The target was the hydrogenase maturation factor HypA from Chloroflexus aurantiacus.

Target sequence: MHELSIAHNIVTIASDAAAEAGVDRISAVHLRIGALAGVVADALRFSFAIAAEGTPLAGAELIIEEVPVVVFCPDCNAEVTLTNPRLFRCPRCDRPCGQIVHGRELELVALETP

Starting minibinder sequence: NNIEVLSIRQTKKRMLVVLRVKLAEHLRAIVRLFYEKDSNGRWVLTMMWVLEYDDQGNTKLTIYMRPRIQ

Predicted structure:
């Protein structure tokens, strides 16, 4: 996965938002990362620390919400959360289920200032 | 009585709504809601700034945004 590239994108987006809001420091960055996004959280934190140096994000904490895999099961007519994200079968009816509703997120959702 | 609209400004493609919100007995916020019109002509909230302040003069700004990492 390209955690350093993702980290640079986070810093760019957050720096632009900080400038627009007239703030010069960000203390925390809130992310939503899906189980299927292919992102290793610890690697992203490491890459972010590097990318953030010399920017308003220097020293900021990454607060990561992991988003589980949610699929739509047509047999149950419902969204169901997979307990095993590598097994695309409905946990209620045990039929194959691959209509992904959630689990691929890679989103910057909030910035906190000190 | 928990929400007061302070201003609404709108252009063809953008809208800014400013609110004062009572979050708790001694905690309020100035909330700025940024809307943009999408390709279907619908107003979509793209950013929200929440400036919390209390009776002691402490403030905290949180910037909420739409996902844009990719």

All structures and outcomes described here were computed by a prediction model, and none was measured.

The first candidate carried K60→N, I63→W and I69→Y and was computed to be strongly unfavorable against the starting design, which remained the reference. In that design, binder K60 formed a salt bridge with target E112, I63 paired its backbone with target L111, and I69 nestled among target I10, L106, E107 and L108. The larger aromatic rings may have fitted poorly, but the candidate's placement was too uncertain to tell.

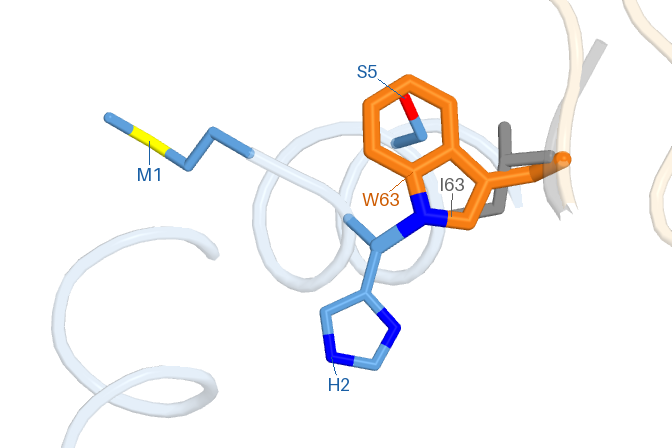
I63→W near target M1, H2 and S5, with the old binder laid onto the new pose; old side chains are gray, new ones orange and target residues blue. Each close-up shows one of several predicted models, with close polar atoms joined by dashes; the description keeps to bonds found in a majority of the models.

The substitutions W49→Y, P67→R and I69→R were together computed to be unfavorable. Binder W49 had rested against target E20 and A21, whereas tyrosine reached only A21. Neither arginine held a steady contact, so position 67 lost target E107 and position 69 left its largely nonpolar site, which probably suits a charged group poorly.

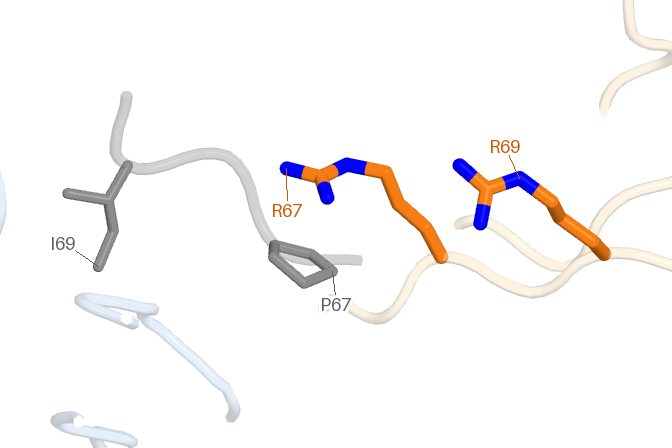
I69→R and P67→R, with the old binder laid onto the new pose and no target residue near enough to draw.

Combining L61→V, I63→F and I69→V was computed to be highly unfavorable. In the reference, binder L61 and I63 made backbone hydrogen bonds with target T113 and L111, as neighboring strands do in a sheet. All the replacements were hydrophobic, yet no reliable complex emerged, suggesting that shape mattered as well as polarity.

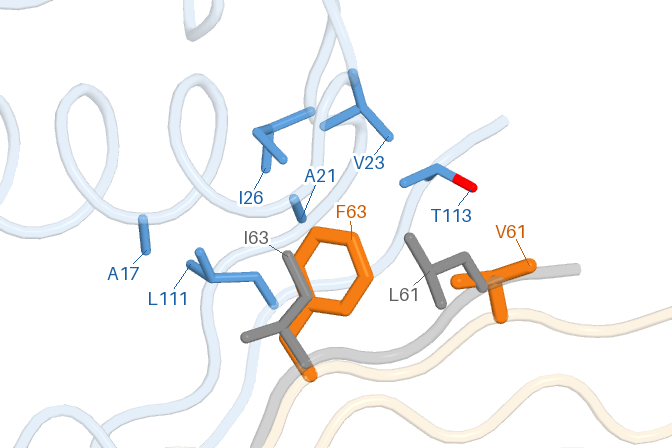
I63→F and L61→V beside target A17, A21, V23, I26, L111 and T113.

A candidate with W49→K, M65→I and I69→F was computed to be unfavorable. Binder K49 hydrogen-bonded to the backbone of target A21, and I65 kept the backbone bond to target V109 but lost methionine's contact with L111. Binder F69 retained only target E107, and the salt bridge from K60 to target E112 disappeared. New contacts nearby, including binder I63 with target V23, apparently did not compensate.

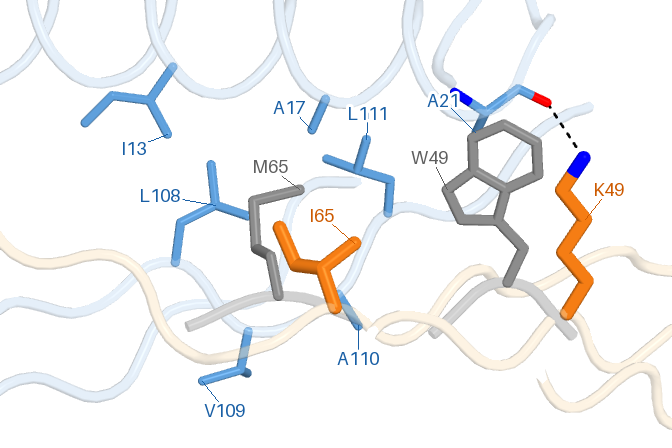
M65→I and W49→K among target residues including A21, L108, V109 and L111.

For L61→Q, Y64→M, R68→M and I69→Y, the computed effect was strongly unfavorable. Binder L61, Y64 and R68 had lain against target T113, A110 and I13, respectively, and I69 against the patch around target I10. The substitutions thus spanned much of the interface, and without a dependable pose none could be singled out.

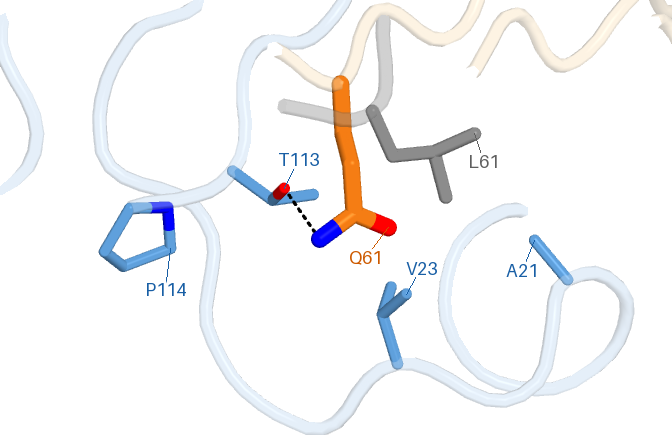
L61→Q beside target A21, V23, T113 and P114.

The set W49→V, L61→D and R66→V was computed to be unfavorable. Binder V49 no longer reached target E20, while V66, like the arginine, only grazed target L108. Binder D61 stayed against target T113 but lost the bond between their backbones, perhaps because aspartate is a poor strand former. Binder K60 also lost its salt bridge to target E112, and Y64 its contact with target A110, although R14 gained a bridge to target E20.

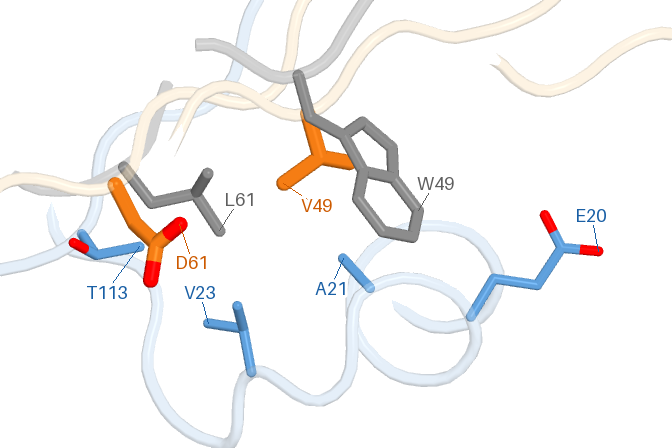
L61→D and W49→V with target E20, A21, V23 and T113.

Introducing L61→N, T62→Y and Y64→F was computed to be very unfavorable. All lay in the binder's pairing strand, where L61 met target T113, T62 skimmed target A110 to E112, and Y64 covered target A110. Asparagine might have weakened the strand, but the model gave no trustworthy arrangement in which to check this.

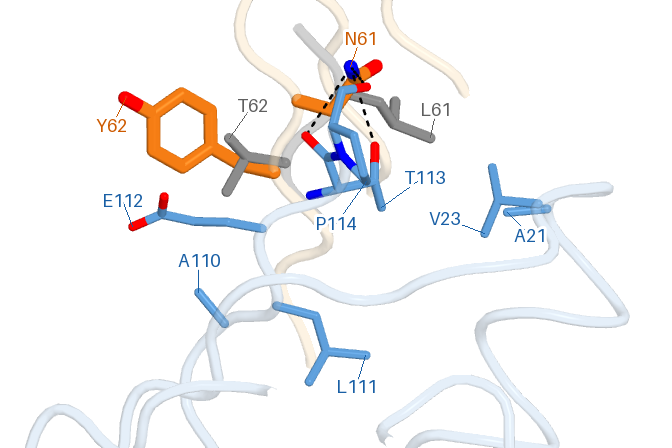
L61→N and T62→Y near target A21, V23 and A110 through P114.

The candidate bearing L61→H, M65→Y and I69→H was computed to be strongly unfavorable, leaving the starting design as the reference. Rings with polar groups replaced the nonpolar chains that had met target T113, L111, L108 and I10. Burying such groups is costly without hydrogen-bond partners, although the uncertain pose left that explanation untested.

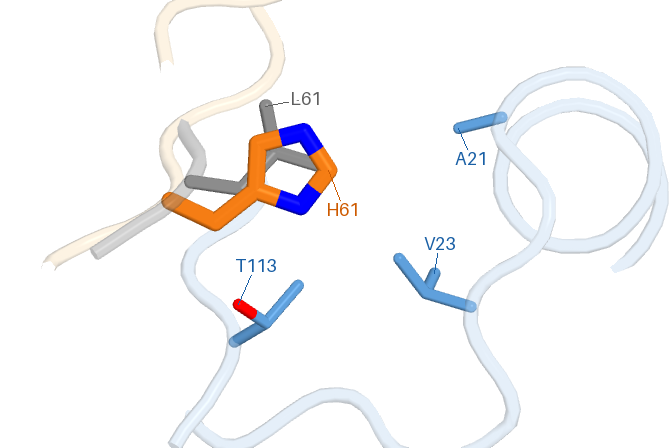
L61→H beside target A21, V23 and T113.

With T46→E, M47→K and Q56→E, the change was computed to be strongly favorable, and all three substitutions entered the reference. Binder M47 had scarcely reached E20 on a target helix, but lysine lay against it and formed a salt bridge. Farther along, binder P67 gained contact with target V109, and R68 a backbone bond to target L108. Neither new glutamate steadily touched the target, making the charge pair the likeliest explanation, though it was not tested alone.

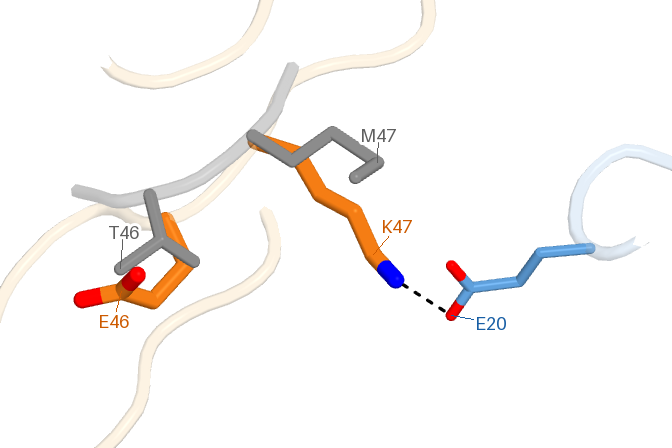
M47→K and T46→E with target E20.

Next, Q10→E, E25→P, Y35→F and P67→A were computed to be favorable and were carried forward. Only position 67 contacted the target. Proline had leaned on target E107 and V109, whereas alanine met target I13 and paired its backbone with L108. Alanine has the amide hydrogen that proline lacks, which may have helped extend the pairing. Binder I69 also gained a backbone bond to target L106, while W49 lost target E20 and A21. A contribution from the other substitutions could not be excluded.

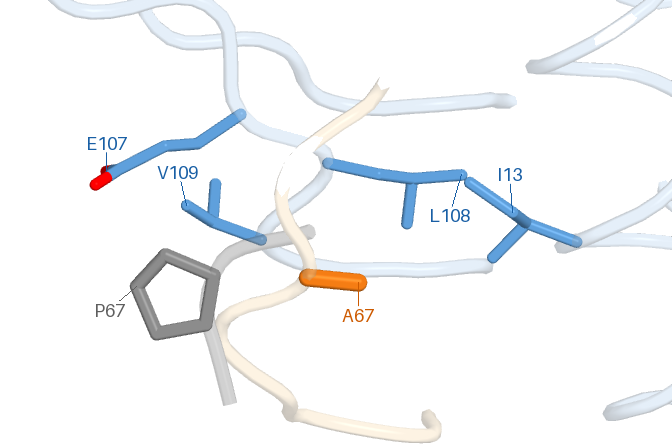
P67→A among target I13, E107, L108 and V109.

Against this reference, Y64→L, M65→Y and R66→I were computed to be highly unfavorable. Binder L64 and I66 preserved the contacts with target A110 and E107. Binder Y65 kept its backbone bond and its contact with target L108, but exchanged packing against V109 and L111 for I13 and A17 on the target helix. Flexible methionine may have fitted the target strand better, though the contacts did not fully explain so large an effect.

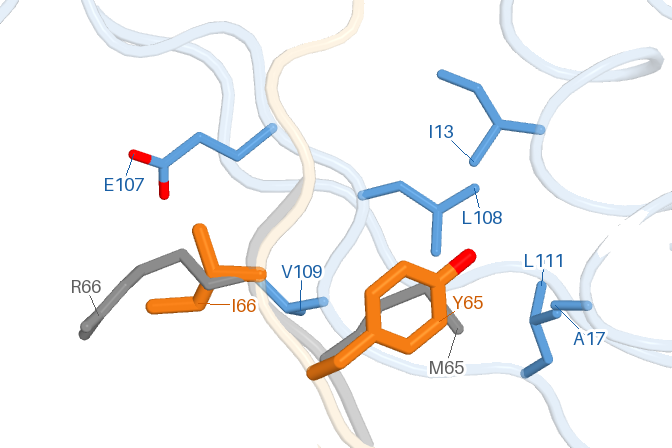
M65→Y and R66→I with target I13, A17, E107, L108, V109 and L111.

The computed effect of N1→Q, S39→E and T59→S was slightly favorable, and this candidate became the reference. Binder positions 1 and 39 had no steady target contact, and position 59 only brushed target P114 before and after. Binder W49 regained target E20 and A21, and I63 regained A21, while L61 lost its packing against target T113. Any benefit was probably indirect.

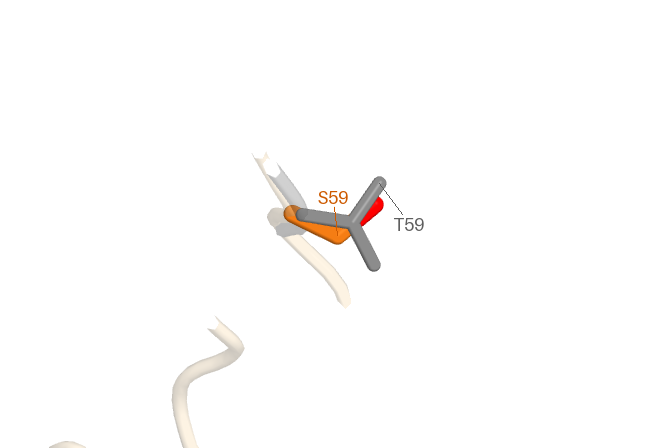
T59→S, with no target residue close enough to be shown.

Together, N2→D, K60→R and T62→S were computed to be about neutral and were not retained. Binder R60 gave up lysine's salt bridge to target E112, S62 stayed at the fringe of target L111 and E112, and D2 made no steady contact. The bridge therefore appeared dispensable in this setting.

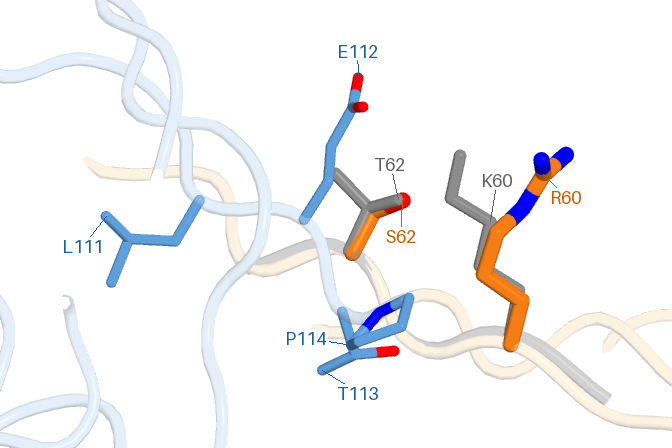
K60→R and T62→S beside target L111, E112, T113 and P114.

A candidate combining H26→N, W49→Y and K60→R was computed to be essentially equivalent to the reference, which stood. Here binder R60 did bridge to target E112, Y49 kept target A21 but not E20, and N26 held no steady contact. Similar outcomes with and without the bridge suggested that position 60 contributed modestly at most.

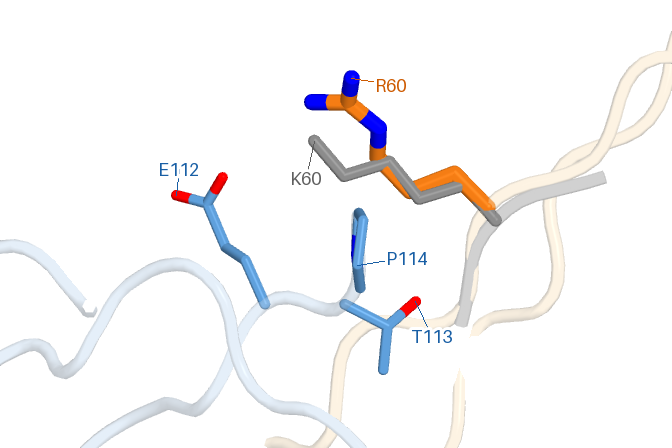
K60→R near target E112, T113 and P114.

Little change was computed for W49→H, R68→V and I69→L, so the reference was kept. Binder H49 still met target A21, and position 68 remained peripheral. Leucine at 69 lost the hydrogen bond to target N9 but preserved the packing against I10, L106 and E107 and the backbone pairing with L106. An aliphatic chain of isoleucine's size seemed an adequate replacement.

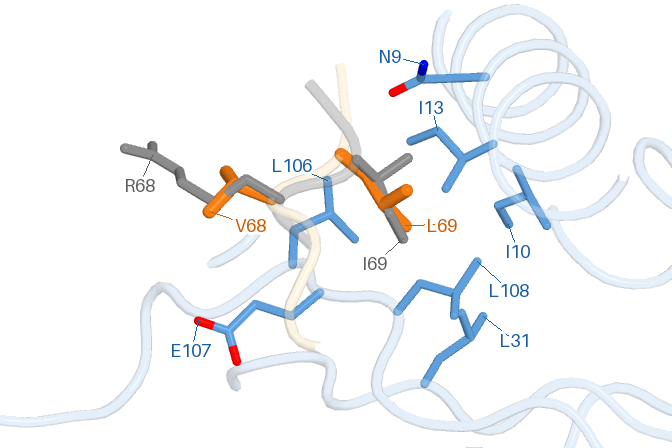
I69→L and R68→V among target residues including N9, I10, L106 and E107.

The substitutions M65→L, R66→V and I69→W were computed to be unfavorable and were set aside. Binder L65 kept its backbone bond to target V109 but lost the packing there. Valine at 66 removed a salt bridge to target E107, along with a possible repulsion from target R32. Binder W69 spread onto target I6, I13 and L108, but either the ring fitted awkwardly or the losses elsewhere may have outweighed its wider reach.

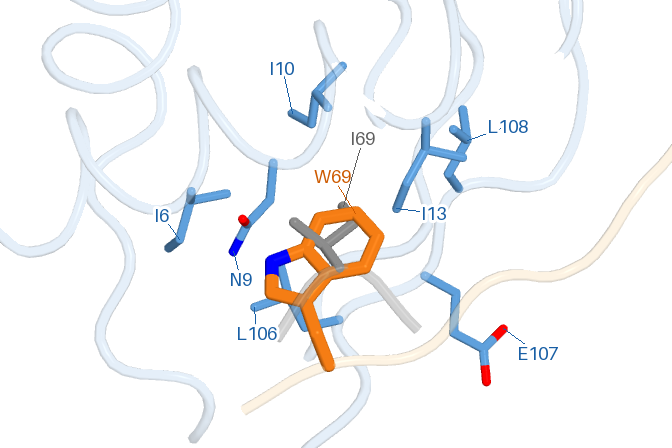
I69→W surrounded by target I6, N9, I10, I13, L106, E107 and L108.

For W49→Y, L61→F, T62→R and I69→L, the result was computed to be roughly neutral, and the reference was unchanged. Binder F61 kept its hydrogen bonds to target T113 while reaching A21 and V23, R62 lay against target E112, and L69 held the site around target I10. Meanwhile, binder Y49 lacked the contact with target E20, and K60 and M65 lost packing against target E112 and V109. Gains and losses may have canceled.

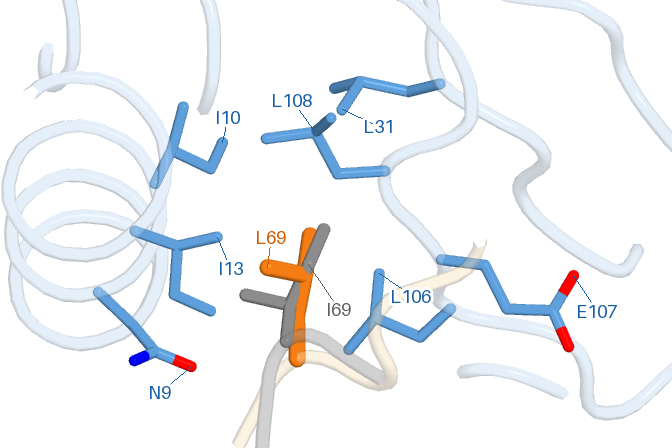
I69→L with target N9, I10, I13, L31, L106, E107 and L108.

The best design was therefore the twelfth candidate, carrying N1→Q, Q10→E, E25→P, Y35→F, S39→E, T46→E, M47→K, Q56→E, T59→S and P67→A. Together these were computed to be strongly favorable relative to the start, and the interface was predicted with confidence.

Final sequence: QNIEVLSIRETKKRMLVVLRVKLAPHLRAIVRLFFEKDENGRWVLEKMWVLEYDDEGNSKLTIYMRARIQ

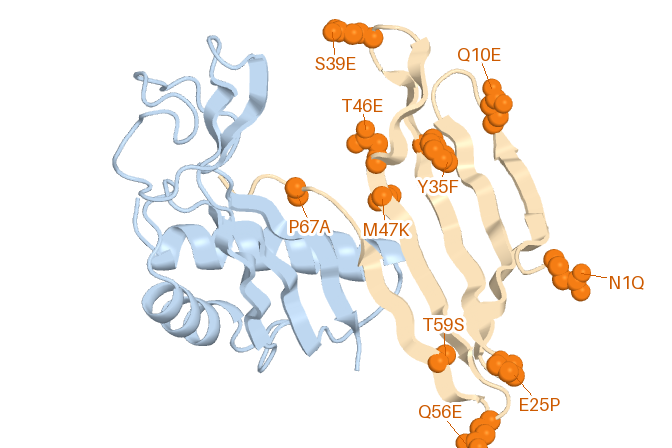
The final complex, with the target pale blue, the binder pale orange and side chains that differ from the start as orange spheres.

The predictions favored a binder that ran alongside the target's C-terminal strand, pairing the backbones of binder positions 61, 63, 65, 67 and 69 with target T113, L111, V109, L108 and L106. The preferred side chains there were nonpolar: leucine or phenylalanine at 61, isoleucine at 63, methionine at 65, alanine at 67, and isoleucine or leucine at 69. Around this core, the best design placed K47 against target E20, Y64 over target A110 and R66 beside target E107. Binder position 49 accepted tryptophan, tyrosine or histidine next to target A21, and position 60 accepted lysine or arginine.

The predictions disfavored candidates with polar residues at 61, aromatic rings at 63, 65 or 69, or arginine at 69. Because substitutions always came in groups, each of these preferences remained an inference. Overall, continuous backbone pairing and a complementary charge near target E20 were favored over simply adding bulk.